Side-chain replacements in a minibinder against a bacterial DUF1284 domain-containing protein

The starting design is a helical minibinder of 64 residues, modelled against a bacterial DUF1284 domain-containing protein. Nothing here is measured in an experiment: structures and effects on binding are all computed predictions.

Target sequence: MVHRLRLRPYHPPYILAYLGSKADMRPAMRYAVEKVREGGPGLEVELVEGFDDICMRCEKLEKRPSGSVWGEGYSCPTAEDPDMVRSIADENEAILKAIGLKFGDVLRARELFPLFADKLPELKSYPQCGKDFIQENYLKGMELLLRLWDREEGRWP

Starting binder sequence: GKTLLEILEENPEPFDRLISILKEGKPDDEILEIAKKVMAEMGFDDATAHVMKAILKQVVKAAQ

Co-folded model of the target and the binder:
């Protein structure tokens, strides 16, 4: 059974970059990367504003009865930093605008990840998308996904 | 199978128009629509056209 993967907009760029590199990953990111690698072109991905499937597996996530801006009952150090919250919100909005989507949208991986690959160069000025690690590796990750999907669907000539 | 870069290298003529409009700085949606047409003629879907567009942007950037 394939479950819907929930991702904040600034996370798919990391997934592509990790797929395109040999870099070590923390367990939370590895979960998402493996879900995308194994999930096929039909994997459904939901774009979310608050804590996503990576965040919920993060070692820094803490139970907090009062919650935080990104979720009831949970917080993390980034969620407690107003400047970081604002920066991430601004970047997520820029990403959504660039790819023509909104929070709550659900797309198949084959439709979603190519949009990120197409627009990532335009997002170089933003703190997460602009990291060298992402900008240097995302196309390699995208090409890996296309090859994996081609084997599954028989679409590649 | 072939990579998209290999497809580009083996079939340069279909992509000459795309490279030209990328160098001229034409609107992104115009570039995308031409990329979709070129890729569809080669049997590829719109998702692949987005990726080929991204690859061609890198090729043009490296040449400048």

The binder lies against the target mainly through helix 4. Its Ala47, His50, Val51 and Ile55 cover a patch formed by target Arg110, Pro114, Leu115, Leu139, Met142 and Leu146. Among the polar side chains, binder Asp45 and Thr48 engage target Arg110, His50 and Lys53 engage target Asp118, Lys57 pairs with target Asp118 and Glu122, and Gln58 hydrogen bonds to target Tyr138. Binder Leu4, Ile7 and Phe44 gather around target Trp156, in a loop at the end of the chain. Each mutant is built on the baseline, the best design so far, and compared with it.

Asp28Arg/Lys53Gln is predicted to bind far more weakly, and the baseline stays. In the baseline, binder Asp28 in helix 3 forms a salt bridge with target Lys119, although it also lies near the acidic Asp118 and Glu122. Binder Lys53 in helix 4 pairs with target Asp118. The mutant has no reliable pose, so its contacts cannot be read. Reversing one charge and neutralizing the other plausibly sacrifices both salt bridges.

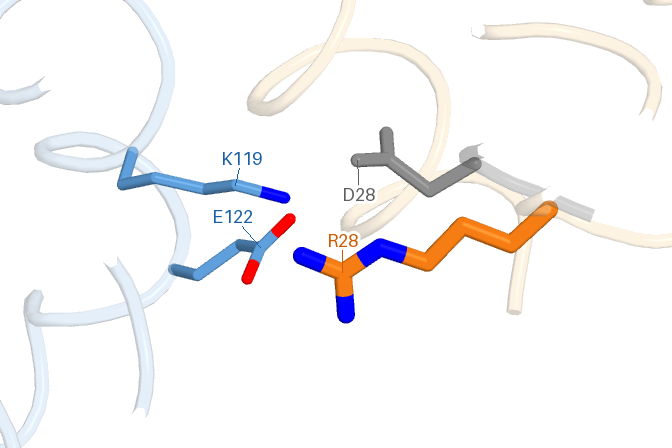
Asp28Arg laid onto the baseline pose near target Lys119 and Glu122, with the old side chain gray, the new one orange and target residues blue. Each close-up shows one of several predicted models, with close polar atoms joined by dashes; the description keeps to bonds found in a majority of the models.

Ile34Glu/Ala40Lys ranks better and becomes the baseline. Both positions are in helix 3, and neither has a lasting contact with the target before or after. Glutamate and lysine generally suit a solvent-facing helix, but the contacts do not explain the gain.

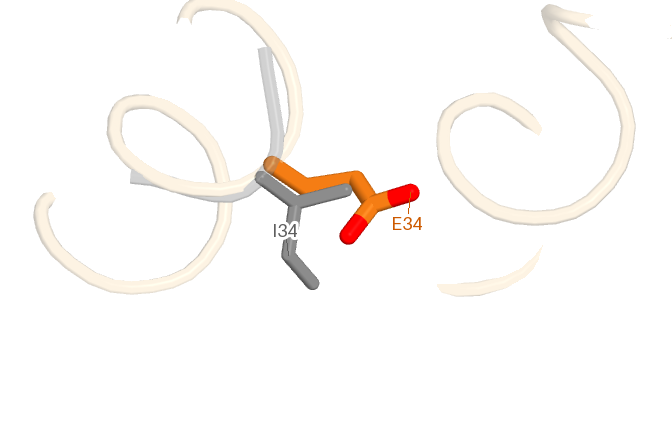
Ile34Glu, with no target residue close enough to draw.

For Ala47Lys/His50Lys, predicted affinity is far lower, and the pair is dropped. Baseline Ala47, early in helix 4, rests against target Arg110 and Pro114. Binder His50 lies on target Pro114 and Leu115 and hydrogen bonds to Asp118. The mutant cannot be placed with confidence. A long cationic side chain at 47 may crowd and repel Arg110, though the loss could also come from position 50.

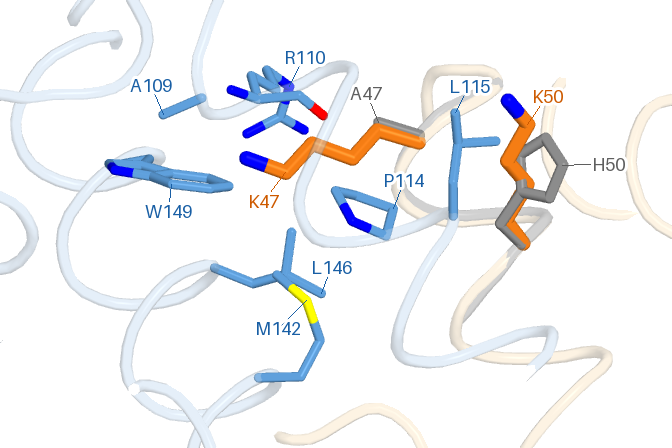
His50Lys and Ala47Lys laid onto the baseline pose, with target residues including Arg110, Pro114, Leu115 and Leu146.

Asp45Glu/Gln58Ile ranks far worse and is not kept. In the loop before helix 4, binder Glu45 retains the salt bridge to target Arg110 and adds one to Arg155, but its longer reach also brings it near the like charge of Glu153. Binder Gln58 lies against target Leu139, whereas Ile58 only grazes Leu139 and Tyr138. Elsewhere, binder Leu4 gains packing on target Glu143 and Lys53 loses its packing on Asp118. The extra salt bridge appears not to make up for the combined costs.

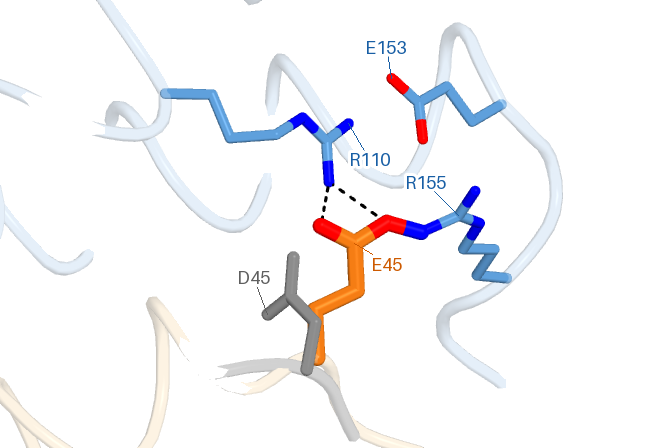
Asp45Glu with target Arg110, Glu153 and Arg155.

With Val51Asp/Lys57Arg, the design is predicted to bind much more weakly, leaving the baseline in place. Binder Val51 sits in the middle of helix 4 against target Pro114, Met142 and Leu146, and Lys57 pairs with target Glu122. No dependable pose emerges for the mutant. Arginine preserves the charge at 57, so the likelier cause is the aspartate, which would have to shed water to enter a nonpolar patch.

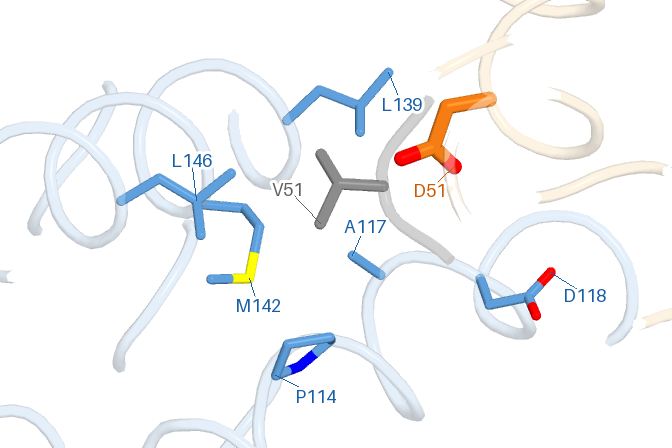
Val51Asp laid onto the baseline pose, with target residues including Pro114, Met142 and Leu146.

Leu5Asn/Lys53Leu has far lower predicted affinity and is set aside. Binder position 5, in helix 1, only brushes target Glu143 with either side chain. Leu53 gives up the salt bridge and packing that lysine makes with target Asp118. New contacts from binder Ala54 to target Ala117, and from Lys57 to the Asp118 backbone, do not rescue the design. Both mutants lacking Lys53 fare badly, which suggests that its charge matters, although neither changes it alone.

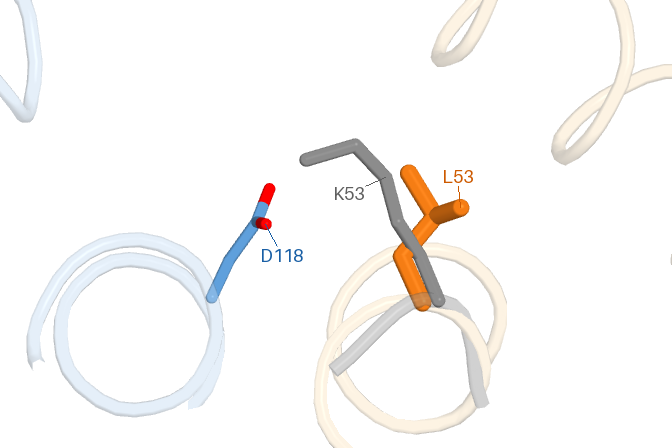
Lys53Leu beside target Asp118.

Thr48Val/His50Arg is predicted to bind more tightly, and both replacements are carried forward. Binder Val48 trades threonine's hydrogen bond to target Arg110 for packing on Leu146. Binder Arg50 keeps histidine's packing on target Pro114, Leu115 and Asp118, and turns the hydrogen bond with Asp118 into a salt bridge. Arginine seems well suited here, with a long stem for the nonpolar surface and a charged tip for the carboxylate. The gain belongs to the pair, and comes despite lost packing of binder Ala47 on target Pro114 and of Lys53 on Asp118.

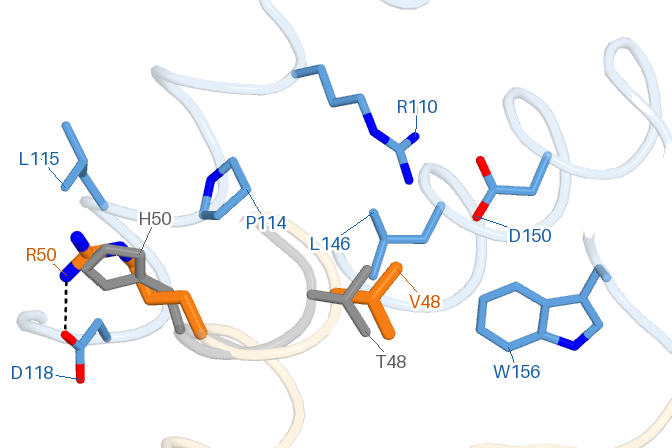
His50Arg and Thr48Val, with target residues including Arg110, Pro114, Leu115, Asp118 and Leu146.

Predicted affinity is much lower for Val48Ala/Val51Met, so both valines remain. Binder Ala48 is too short to keep the contact with target Leu146. Binder Met51 still touches target Met142 and Leu146, but leaves Pro114 and extends toward Leu139 and Glu143, while binder Ala47 regains Pro114. A compact, branched side chain may fill this spot better than a long, flexible one, though the trimming at 48 could equally account for the loss.

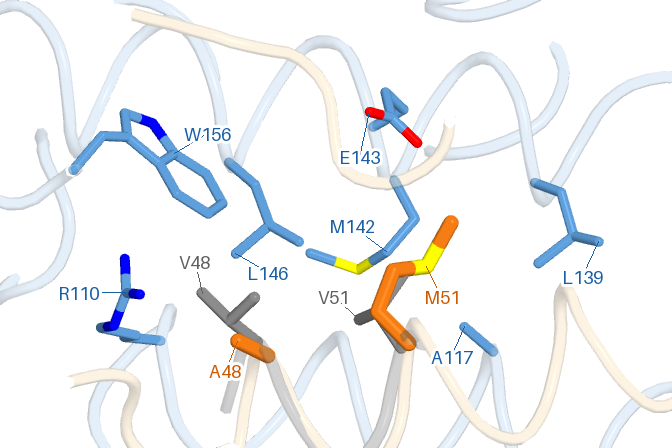
Val51Met and Val48Ala, with target residues including Leu139, Met142, Glu143 and Leu146.

Ala54Leu/Gln58Glu ranks worse, and the baseline holds. Binder Ala54 in helix 4 lightly touches target Ala117, Asp118 and Leu139, whereas Leu54 packs against these and Pro121. However, binder Glu58 loses glutamine's hydrogen bond to target Tyr138 and its contact with Leu139. Binder Ala47 picks up target Pro114, but Arg50 comes off Leu115, Val51 off Pro114 and Ile55 off Leu139. The larger leucine may gain its own contacts by nudging the helix away from others.

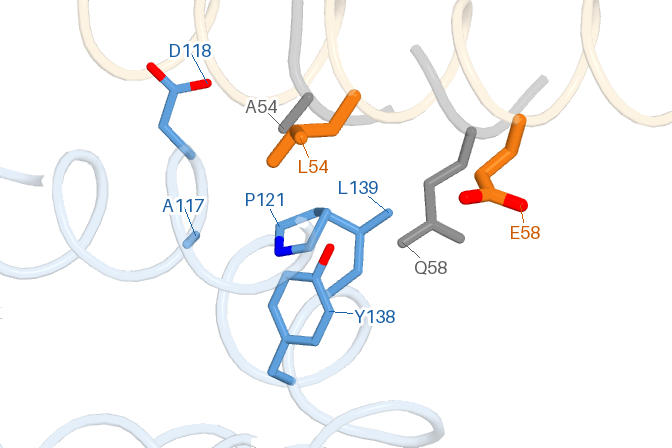
Ala54Leu and Gln58Glu with target Ala117, Asp118, Pro121, Tyr138 and Leu139.

Lys2Asn/Val51Pro is predicted to bind far more weakly and is discarded. Lys2, in the binder's N-terminal loop, makes backbone hydrogen bonds with target Arg147 and Trp156, which asparagine could in principle keep. The mutant's placement is too uncertain to check this. Proline is the stronger suspect, because it removes a backbone NH from helix 4 just where valine meets the target's hydrophobic patch.

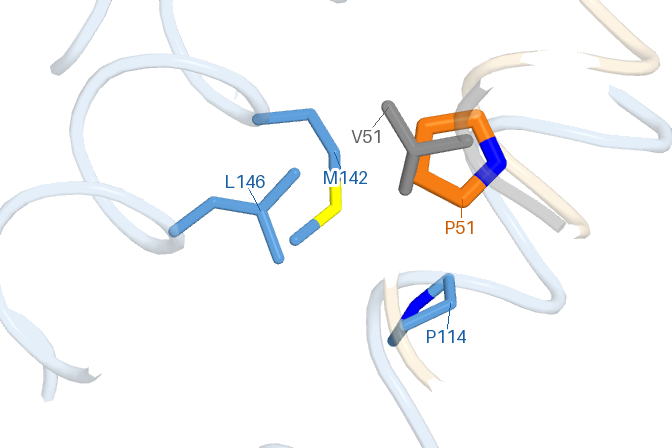
Val51Pro with target Pro114, Met142 and Leu146.

Leu4Ile/Arg50Asn ranks far worse and is not adopted. Binder Leu4 in helix 1 packs against target Glu143 and Trp156 and makes a backbone hydrogen bond with Glu143. Ile4, branched closer to the backbone, only skims target Glu143 and Leu146. The short, neutral Asn50 retains target Pro114 but loses Leu115 and the Asp118 salt bridge. Binder Lys53 and Ala54 settle onto Asp118, while Gln58 loses Tyr138 and Leu139. Two separate anchors appear to loosen together.

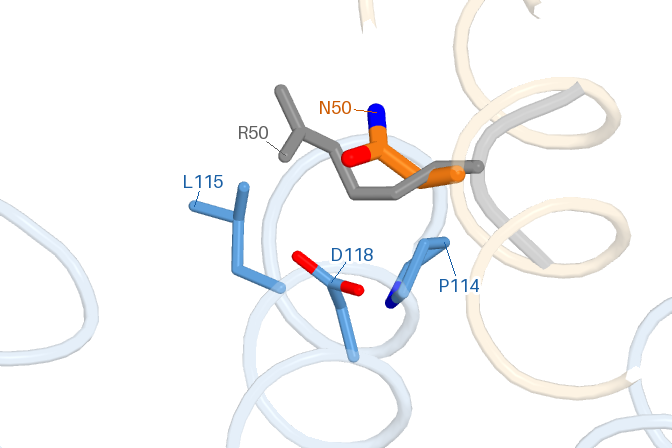
Arg50Asn with target Pro114, Leu115 and Asp118.

For Thr3Tyr/Ala54Trp, predicted affinity is far lower, and the baseline is unchanged. The binder takes a different pose. Thr3, in its N-terminal loop, rests on target Glu143, while Tyr3 also reaches Gly20 and Lys140 and hydrogen bonds to the Leu19 backbone. Binder Trp54 spreads over target Ala117, Leu139, Met142, Leu146 and Trp156, including surface that Val51 covers in the baseline. These large rings probably do not both fit the original arrangement, and their new contacts do not amount to a better interface.

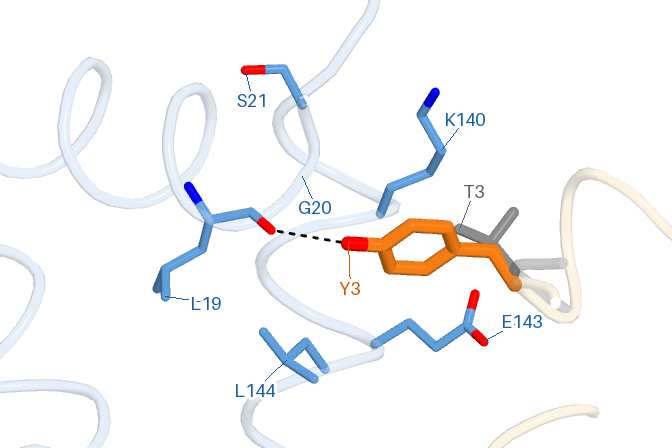
Thr3Tyr with the old binder laid onto the new pose, near target residues including Leu19, Gly20, Lys140 and Glu143.

Pro14Lys/Glu33Lys has higher predicted affinity and becomes the baseline. Neither binder position, in helices 2 and 3 respectively, makes steady contact with the target in either form, and the only interface change is that binder Phe44 leaves target Trp156. Removing a proline might steady helix 2, and the added positive charge might help, but the contacts offer no explanation.

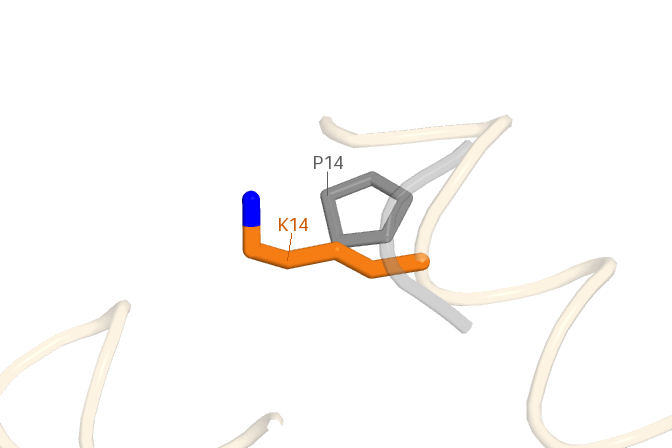
Pro14Lys, with no target residue near enough to be shown.

Lys2Ser/Gly43Pro ranks far worse, so neither replacement is retained. In the baseline, binder Lys2 has a backbone hydrogen bond with target Arg147, and Gly43, in the loop before helix 4, just touches target Arg155. The mutant finds no convincing pose. Glycine allows backbone angles that proline cannot adopt, so a distorted loop is plausible, although the serine may also contribute.

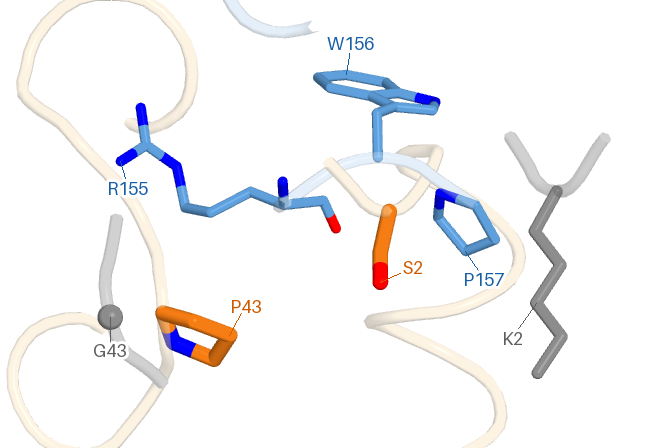
Lys2Ser and Gly43Pro laid onto the baseline pose beside target Arg155, Trp156 and Pro157.

Asp45Gly/Ala54Leu is predicted to bind much more weakly and is dropped, with no trustworthy pose to inspect. Glycine cannot make binder Asp45's salt bridge to target Arg110, and leucine again adds bulk opposite target Ala117, Asp118 and Leu139. The earlier Leu54 mutant keeps a pose, which hints that Asp45 matters, although that mutant has a different baseline and accompanying replacement.

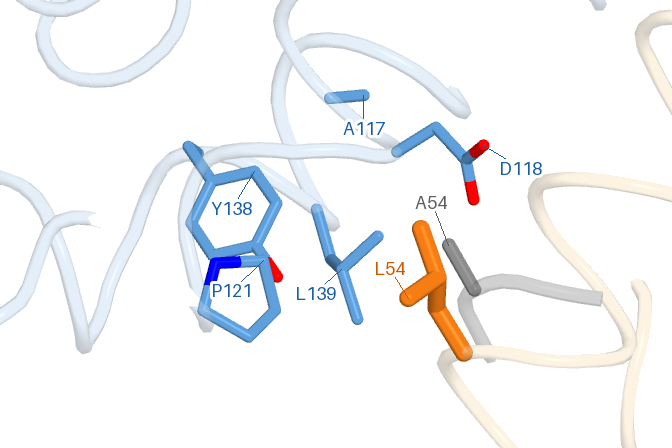
Ala54Leu with target Ala117, Asp118, Pro121, Tyr138 and Leu139.

With Leu4Ser/Phe44His, predicted affinity is far lower, and the baseline stands. Binder Leu4 lies on target Trp156, and Phe44 in the loop lies against target Arg155. The mutant's position is uncertain. Both replacements are smaller and more polar, so they probably leave the target's terminal loop with less surface to pack against.

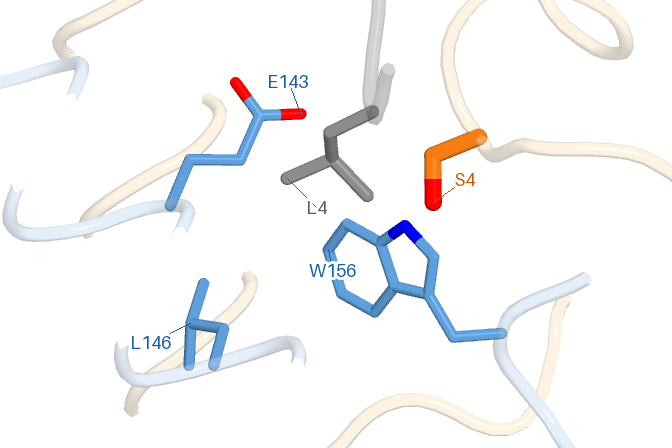
Leu4Ser laid onto the baseline pose near target Glu143, Leu146 and Trp156.

Gly1Met/Val48Thr ranks about the same and is not carried forward. Binder Gly1 is only marginally in contact with target Arg147 and Pro157, whereas Met1 packs on Arg147 and Trp156. Binder Thr48 gives up target Leu146 and restores the hydrogen bond to Arg110. Position 48 may therefore accept either interaction. That would point to Arg50 as the source of the earlier gain, unless methionine is masking a cost here.

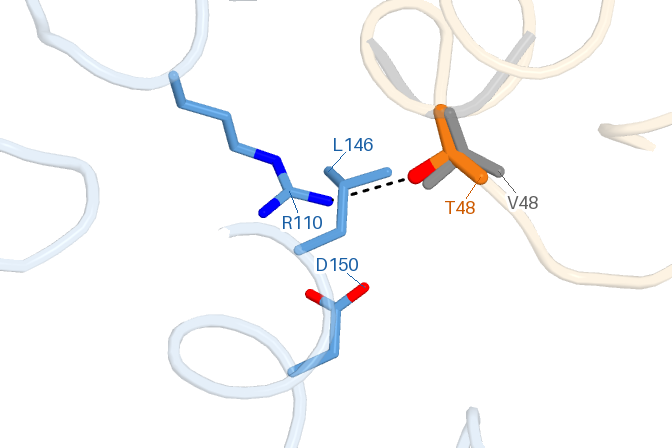
Val48Thr with target Arg110, Leu146 and Asp150.

The best design overall carries Pro14Lys/Glu33Lys/Ile34Glu/Ala40Lys/Thr48Val/His50Arg. It is predicted to bind far more tightly than the start, and its interface is modelled with confidence. Only the replacements at 48 and 50 touch the target.

Final binder sequence: GKTLLEILEENPEKFDRLISILKEGKPDDEILKEAKKVMKEMGFDDAVARVMKAILKQVVKAAQ

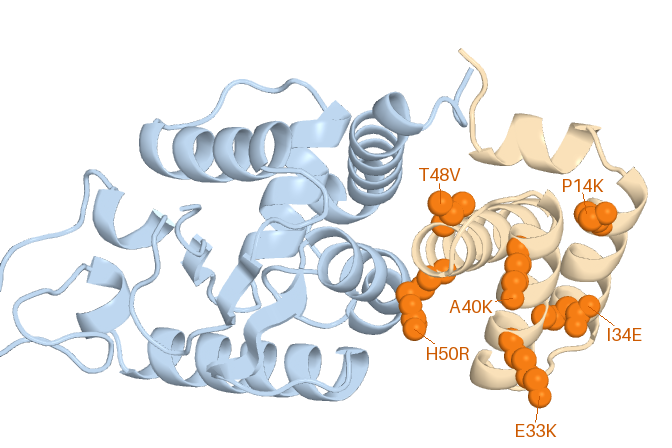
The whole final complex, with the target pale blue, the binder pale orange and side chains that differ from the start as orange spheres.

Because every mutant changes two residues, preferences at single positions remain inferences. The predictions favor a compact hydrophobic center on binder helix 4: Val51 against target Pro114, Met142 and Leu146, Ile55 against Leu139, small alanines at 47 and 54, and valine or perhaps threonine at 48. Around it they favor matched polar groups, with binder Arg50 and Lys53 at target Asp118, Asp45 at Arg110, Asp28 at Lys119, and neutral Gln58 at Tyr138 and Leu139. At the other edge, binder Leu4 and Phe44 cover target Trp156 and Arg155, while backbone hydrogen bonds tie the binder's N-terminal end to target Glu143 and Arg147. Charged residues are favored at binder positions 14, 33, 34 and 40, away from the target, for reasons that remain unclear.

The predictions disfavor charge, proline or extra length at binder position 51, lysine at 47, bulk at 54, proline at 43, and loss of the charges at 28, 45, 50 or 53. They also disfavor giving up Leu4, Phe44 or Gln58. Added contacts alone are a poor guide here, since several mutants gain them while losing established ones and rank worse.